The target was a bacterial glutaredoxin domain-containing protein.

Target sequence (residues unprefixed): MIYLYSKPNCPKCEARYVELDTQGVDYEVRDARRLEGGLPVDDLDAIDREAHVQLNMNNMELPVEVQVD

Starting antibody Fv (heavy chain H:, light chain L:, each numbered sequentially): VH: QVQLQQSGAELMNPGASVKISCKSTGYTFKYVSIEWVKQRPGHGLEWMGEILPRHGLINHNEKFKGKAIFTADASSNTAYMELSSLTSEDSAVYYCARKDILDNGALEYWGQGTLVTVSA VL: DVLMTQTPLSLPVSLGDQASISCRSSQTLLNDDGDNILEWYLQKPGQSPKLLIYKASERYSGVPDRVSGSGSGTDFTLKISRVEAEDLGVYYCFQTLHDPFTFGGGTKLEIK

Co-folded model of the target and the binder:
């Protein structure tokens, strides 16, 4: 299961939707802006926290993905 | 043929809430957003925000955050806008419009508009 | 917010005239791919707006070739080479490169 962190008006994010859909890969989209400090820490789950780490490693560029086995 | 059908005109009391629907028919779409546009009598167009129905992503014009709530039901191809705490400033025609996010990115299809009148 | 300034506010014409409408943005509308993310819409009285031009210069399907758009960056123009009655109404420019998306104030094309 892939969790794709995206936002509106993000061309790279939109291209990723098409790639995953074409490959027949199941994914769930989450609003990446939830990682920008607008939510209490208790509202973030383990997937959100991993996505935040990956976002920082990716120079704050979207999209980012978390694979959950 | 693509068509956006909006719910009918509403006459509302101050302080009430109203929910406007926008149903898309005729065209299969995975990659669209529904835009909401306000037009007060004698005024220009004002973008309120958008929702990407498939993924539930929402982008507000900050001016309307707290006034307008956007939702969508992808299974029925219907988007909704709810306006709360109505005042005379909310009396307007509200349009929905559809944008294909992977194509020209423009508002190709518009609903017919929904007149909301808030009594004095 | 990106300010979209249209001039003139009102443009009185005779049928058959040329018409020219300006739209200027407070920020560049040129994206990383070299496209100008600027659209033109016409709203006739009692009707929804209709798309005319996208990416500053691309005519939407069904729009006559007497209607054209030009410009780049912050300075854009819509031209109608021979105004017909069906061209009358209010023209809006619209940008979707920067959040929030913003319309120009409108230009009313009307008969003298």
């Amino acid at each position: 299961m892939i969790y794709l962190y995206s936002k509106p008006n993000c061309p790279k994010c939109e291209a990723r939707y098409v790639e995953l859909d074409t490959q027949g890969v199941d994914y769930e989209v989450r609003d990446a802006r939830r990682l920008e400090g607008g939510l209490p820490v208790d509202d973030l789950d383990a997937i959100d926290r991993e996505a935040h780490v990956q976002l920082n490693m990716n120079n704050m560029e979207l999209p980012v993905e978390v694979q959950v086995d | 043929q693509v068509q956006l059908q909006q719910s009918g005109a509403e006459l509302m009391n101050p302080g009430a809430s109203v929910k406007i629907s926008c149903k898309s028919t005729g065209y299969t779409f995975k990659y669209v957003s529904i835009e909401w546009v306000k037009q007060r009598p004698g005024h220009g167009l004002e973008w309120m925000g958008e929702i990407l129905p498939r993924h539930g992503l929402i982008n507000h014009n900050e001016k309307f955050k707290g006034k307008a709530i956007f939702t969508a039901d992808a299974s029925s191809n219907t988007a909704y806008m709810e306006l709360s705490s109505l005042t005379s400033e909310d009396s307007a025609v509200y349009y929905c419009a559809r944008k294909d996010i992977l194509d020209n990115g423009a508002l190709e299809y518009w609903g017919q508009g929904t007149l909301v009148t808030v009594s004095a | 917010d990106v300010l979209m300034t249209q001039t003139p506010l009102s443009l009185p014409v005779s049928l058959g005239d040329q018409a020219s409408i300006s739209c200027r943005s407070s920020q560049t509308l040129l994206n990383d791919d070299g496209d100008n993310i600027l659209e033109w819409y016409l709203q006739k009285p009692g009707q929804s707006p209709k798309l005319l031009i996208y990416k500053a210069s691309e005519r939407y399907s069904g729009v006559p070739d007497r209607v054209s758009g030009s410009g780049s960056g912050t300075d854009f123009t819509l031209k109608i080479s021979r105004v017909e009655a069906e061209d009358l109404g209010v023209y809006y420019c619209f940008q979707t490169l920067h959040d929030p998306f913003t319309f120009g104030g409108g230009t009313k094309l009307e008969i003298k």

All structures and binding outcomes below were computed, and none was measured.

## Round 1

H:Leu102Ile + H:Gly105Arg, both in CDR-H3, was predicted to improve binding and was carried forward. H:Gly105 had made no stable contact, whereas the long, positive arginine formed a salt bridge with Glu14, hydrogen-bonded to Asn9 and packed against Pro11. H:Ile102 kept the leucine's contact with Val18 but not with Glu14. The arginine was the likelier source of the gain, although neither swap was tested alone.

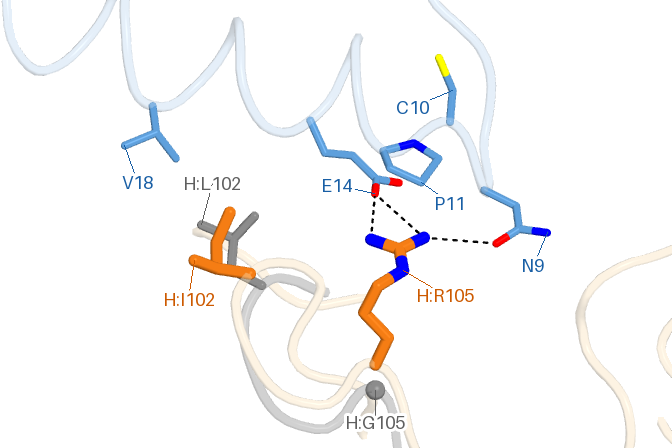
H:Leu102Ile + H:Gly105Arg near Asn9, Pro11, Glu14 and Val18, with old side chains gray, new ones orange and target residues blue. Each close-up shows one of several predicted models, with close polar atoms joined by dashes; only those that persist from model to model count as bonds in the text.

## Round 2

H:Asn59Lys + H:Arg105Gly severely underperformed the best design so far in silico and was dropped. No reliable binding pose emerged. The swaps removed the arginine's bonds to Asn9 and Glu14 and put a positive charge in CDR-H2, where H:Asn59 had rested against Pro8. Because the starting design had formed an interface with H:Gly105, the lysine probably contributed.

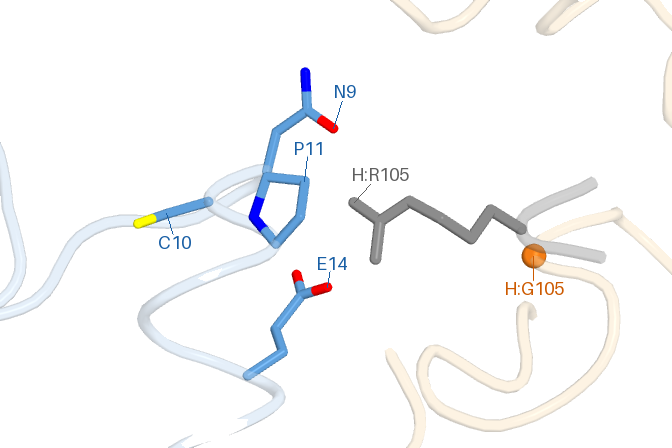
H:Arg105Gly beside Asn9, Pro11 and Glu14.

## Round 3

H:Leu57Val + H:Ile102Phe was expected to be a far weaker binder and was discarded. The complex could not be modelled with confidence. H:Leu57, in CDR-H2, had spanned Ser6, Lys7, Pro8, Val29 and Asp31, a patch that the shorter valine might not fill. The effect of the bulkier ring at H:102, beside Val18, could not be separated here.

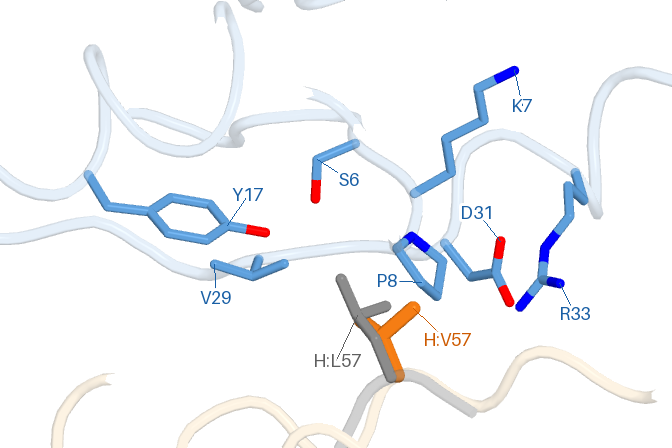
H:Leu57Val among Ser6, Lys7, Pro8, Val29 and Asp31.

## Round 4

With H:His55Tyr + H:Ile58Tyr in CDR-H2, binding was predicted to improve, and both swaps were kept. H:Tyr55 retained the histidine's packing on Tyr17, Tyr27 and Val29 and added a hydrogen bond to Tyr27, while H:Arg54 lost its own bond to that residue. H:Tyr58 preserved a backbone hydrogen bond to Arg33. A larger ring with a hydroxyl plausibly suited the aromatic patch around H:55, though the credit belonged to the pair.

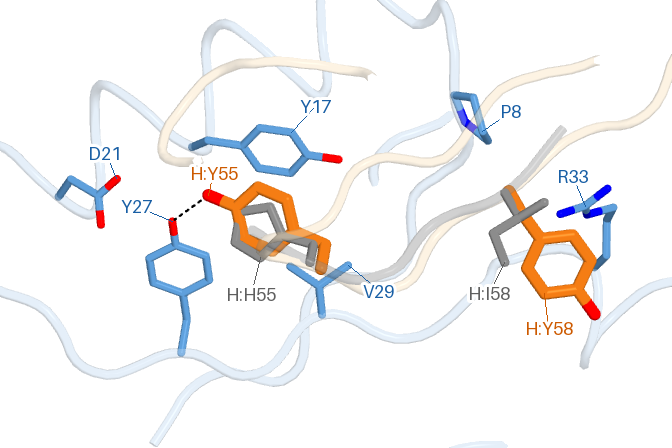
H:His55Tyr + H:Ile58Tyr with Tyr17, Tyr27, Val29 and Arg33.

## Round 5

L:Leu97Tyr + L:Phe101Leu, in CDR-L3, left predicted binding essentially unchanged and was not adopted. L:Leu97 had only grazed Asn9, and the tyrosine found no lasting partner. L:Leu101 brushed Asn9 where the phenylalanine had packed against it. The H:Tyr31 contact with Tyr17 and the H:Ile102 contact with Glu14 also lapsed, suggesting that none of these was critical.

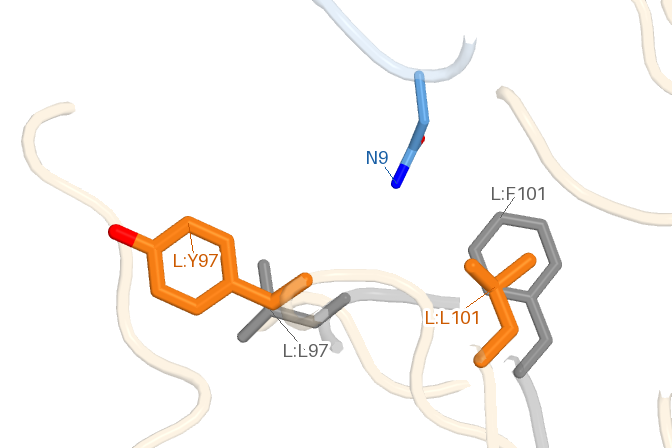
L:Leu97Tyr + L:Phe101Leu near Asn9.

## Round 6

H:Lys99Arg + H:Ile101Leu performed about as well in silico as the best design so far, which stayed in place. Both CDR-H3 swaps were conservative. The arginine just reached Asn9, where the lysine had made no stable contact, and H:Leu101 still packed on Glu14 but no longer on Tyr17.

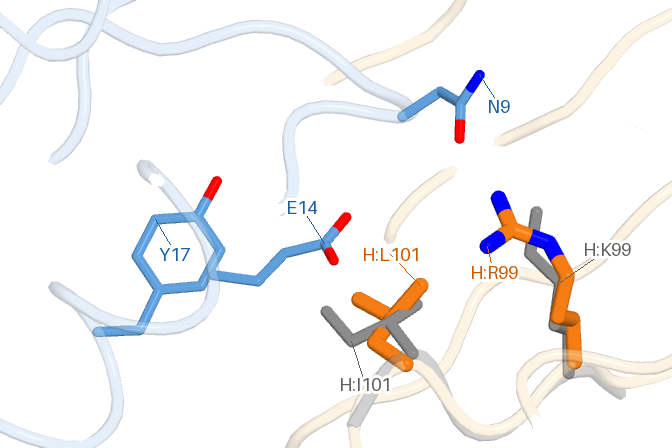
H:Lys99Arg + H:Ile101Leu near Asn9, Glu14 and Tyr17.

## Round 7

H:Tyr55Met + H:Ile102Leu was predicted to impair binding and was set aside. Methionine still covered Tyr17 and Val29 but, with neither ring nor hydroxyl, lost both the packing and the hydrogen bond at Tyr27. H:Leu102 held Val18 without Glu14, and H:Tyr31 lost Tyr17. Similar losses at those two positions had been tolerated in round 5, which pointed to H:55.

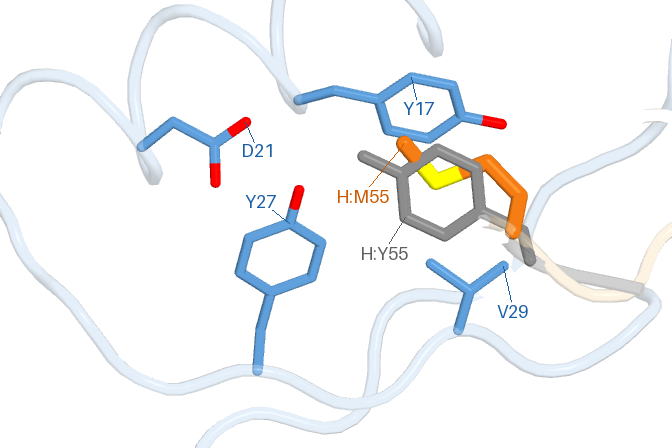
H:Tyr55Met beside Tyr17, Tyr27 and Val29.

## Round 8

H:Glu50Lys + L:Thr96Asp gave a design expected to be a weaker binder, and it was not kept. The charge reversal in CDR-H2 traded packing on Pro8 for a hydrogen bond to Asn9, while the CDR-L3 swap removed a backbone hydrogen bond to Asn9. H:Leu52 also lost Pro8, H:Leu57 lost Ser6 and H:Ile101 lost Tyr17, suggesting a looser fit around the target's loop and beyond.

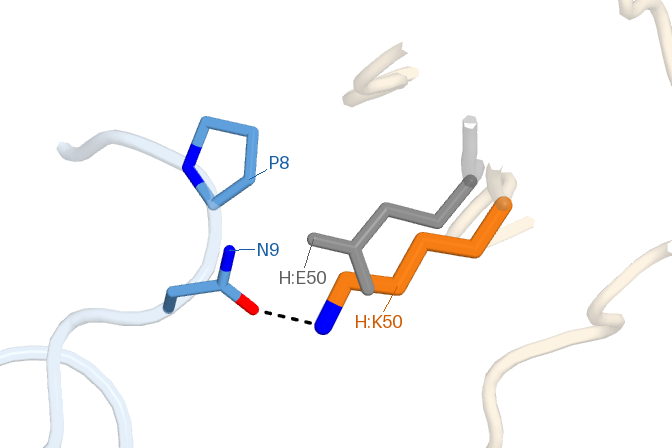
H:Glu50Lys next to Pro8 and Asn9.

## Round 9

H:Tyr55Leu + L:Phe101Tyr underperformed in silico, so the round 4 design remained. Like methionine, leucine kept Tyr17 and Val29 but gave up Tyr27, and H:Ile102 lost both Glu14 and Val18. New hydrogen bonds from L:Tyr101 to Asn9 and from H:Arg54 to Tyr27 apparently could not offset the lost packing.

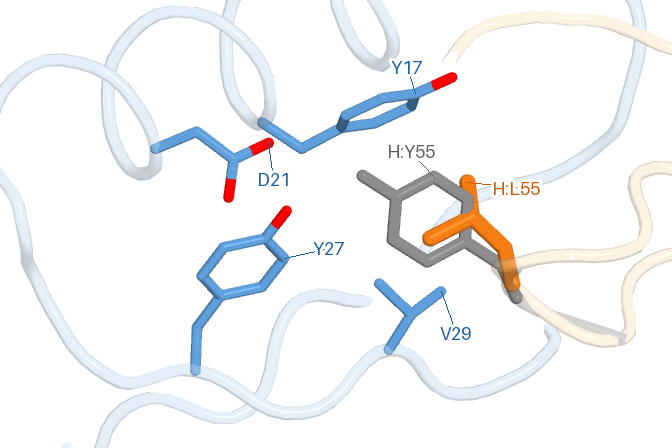
H:Tyr55Leu beside Tyr17, Tyr27 and Val29.

## Round 10

H:Leu57Phe + H:Arg105Val was predicted to impair binding sharply and was dropped. The short, uncharged valine could not replace the arginine's bonds to Asn9 and Glu14. H:Phe57 kept most of the leucine's contacts but lost Ser6, perhaps because its ring fitted less deeply. Packing of H:Tyr31 on Tyr17, H:Leu52 on Pro8 and L:Phe101 on Asn9 also disappeared.

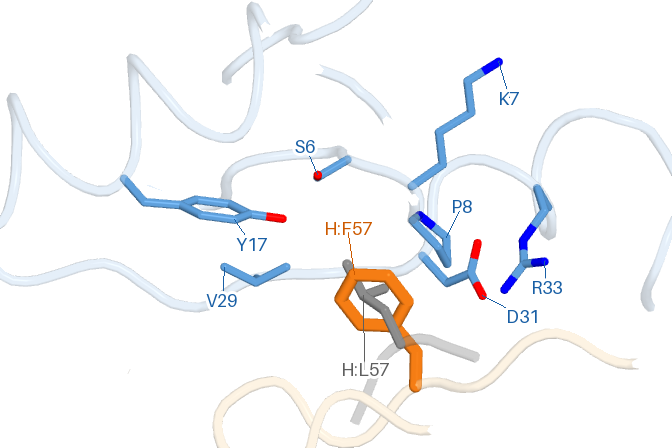
H:Leu57Phe among Ser6, Lys7, Pro8, Val29 and Asp31.

## Round 11

Predicted binding held level with H:Ile102Phe + L:Phe101His, and neither swap was retained. H:Phe102 packed on Glu14 and Val18 as isoleucine had, which made H:Leu57Val the likelier cause of the round 3 result. L:His101 made only glancing contact with Asn9. That residue gained a hydrogen bond from H:Glu50 and lost one from L:Thr96, while H:Ile101 lost Tyr17.

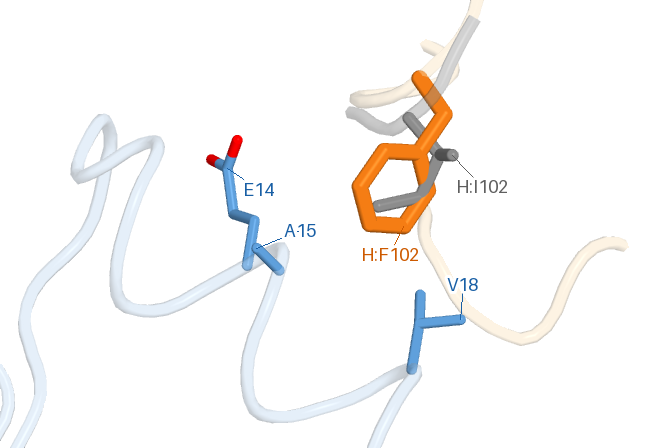
H:Ile102Phe against Glu14 and Val18.

## Round 12

H:Tyr31Ala + L:Thr96Ile was expected to be a much weaker binder and was discarded. In CDR-H1, H:Tyr31 had packed on Tyr17 and Val18 and hydrogen-bonded to Asp21, all on one helix, and alanine reached none of them. L:Ile96 lost the backbone hydrogen bond to Asn9. That bond had vanished without a net penalty in round 11, so the tyrosine was probably the greater loss.

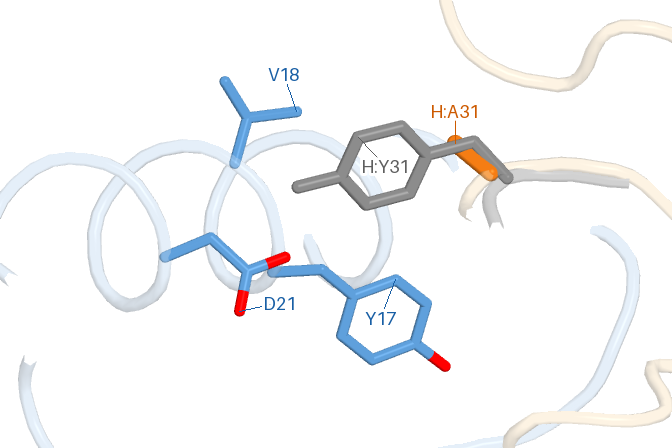
H:Tyr31Ala facing Tyr17, Val18 and Asp21.

## Round 13

H:Asn59Glu + H:Ile101Phe outperformed the best design so far in silico and replaced it. H:Glu59 kept the Pro8 contact and added a salt bridge to Arg33, whose positive charge may also have disfavored lysine in round 2. H:Phe101 packed on Glu14 and Tyr17 as isoleucine had, but offered a broader, aromatic surface. Either swap could have contributed.

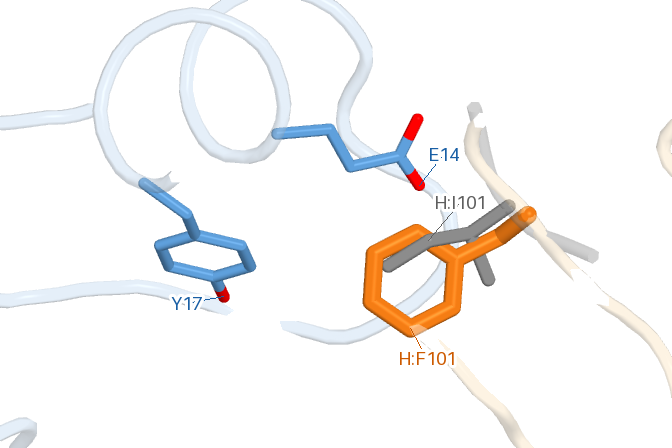
H:Ile101Phe against Glu14 and Tyr17.

## Round 14

H:Leu52Ile + H:Leu57Ala, in CDR-H2, was predicted to impair binding and was not carried forward. H:Ile52 packed on Pro8 as leucine had. H:Ala57 also kept Pro8 but lost Ser6, Lys7, Val29 and Asp31, probably leaving that patch underfilled. The contacts did not explain why the penalty was milder than with valine in round 3.

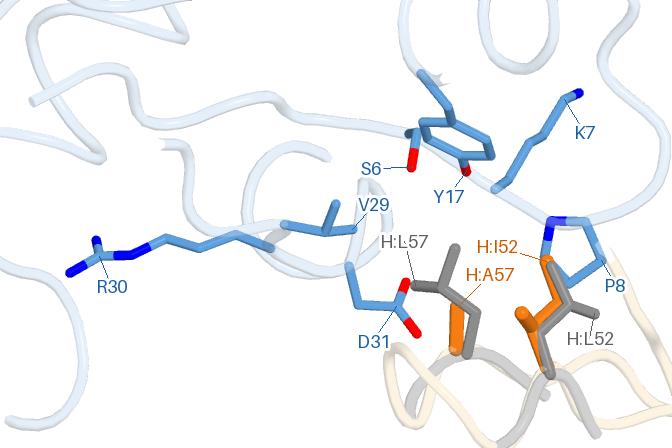
H:Leu52Ile + H:Leu57Ala near Ser6, Lys7, Pro8, Val29 and Asp31.

## Round 15

H:Tyr55Pro + H:Ile102Tyr underperformed by a wide margin in silico and was dropped. Proline kept Tyr17 and Val29 but lost Tyr27, and its constrained backbone may have strained CDR-H2. H:Tyr102 retained Val18 but not Glu14. A new H:Lys99 hydrogen bond to Asn9 and renewed H:Arg105 packing on Pro11 did not compensate.

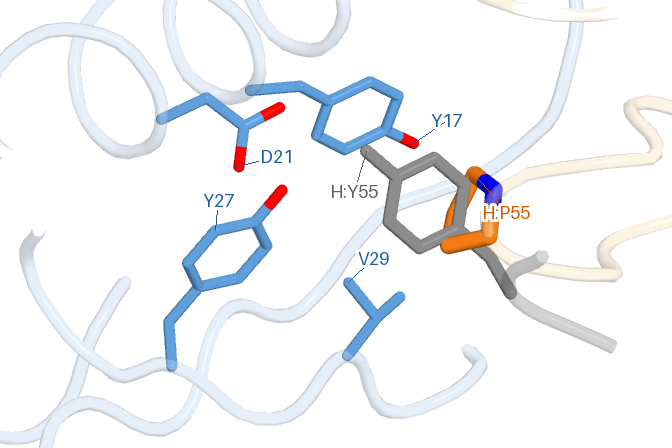
H:Tyr55Pro beside Tyr17, Tyr27 and Val29.

## The final design

The round 13 design was the best overall. It carried H:His55Tyr + H:Ile58Tyr + H:Asn59Glu + H:Ile101Phe + H:Leu102Ile + H:Gly105Arg with an unchanged light chain. Its interface was modelled with confidence, and it was expected to be a far stronger binder than the starting design.

Final sequence: VH: QVQLQQSGAELMNPGASVKISCKSTGYTFKYVSIEWVKQRPGHGLEWMGEILPRYGLYEHNEKFKGKAIFTADASSNTAYMELSSLTSEDSAVYYCARKDFIDNRALEYWGQGTLVTVSA VL: DVLMTQTPLSLPVSLGDQASISCRSSQTLLNDDGDNILEWYLQKPGQSPKLLIYKASERYSGVPDRVSGSGSGTDFTLKISRVEAEDLGVYYCFQTLHDPFTFGGGTKLEIK

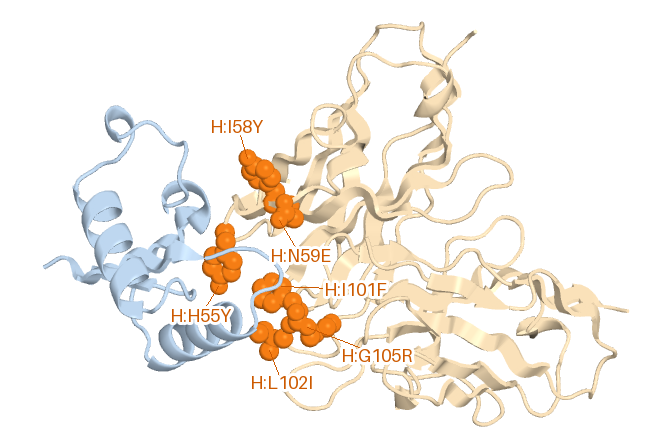
The final complex, with the target pale blue, the binder pale orange and side chains differing from the start as orange spheres.

## What the predictions favored

Because swaps came in pairs, the preferences at single positions were inferences. The predictions favored a packed heavy-chain core: leucine at H:57 against Ser6, Lys7, Pro8, Val29 and Asp31, tyrosine at H:55 packing on and hydrogen-bonding to Tyr27, and tyrosine at H:31 reaching Val18 and Asp21. Hydrophobic residues suited H:101 and H:102 along the helix bearing Glu14, Tyr17 and Val18, with some freedom in size.

Around this core, the best design paired opposite charges: H:Arg105 with Glu14, H:Glu59 with Arg33, and the never-varied H:Arg54 with Asp21. The light chain contacted only Asn9, and L:97 and L:101 tolerated some change without a predicted gain.

The changes to avoid were shrinking or enlarging H:Leu57, removing the ring at H:31 or H:55, losing H:Arg105, and placing lysine at H:50 or H:59. Extra hydrogen bonds to Asn9 did not make up for lost packing in any of the models.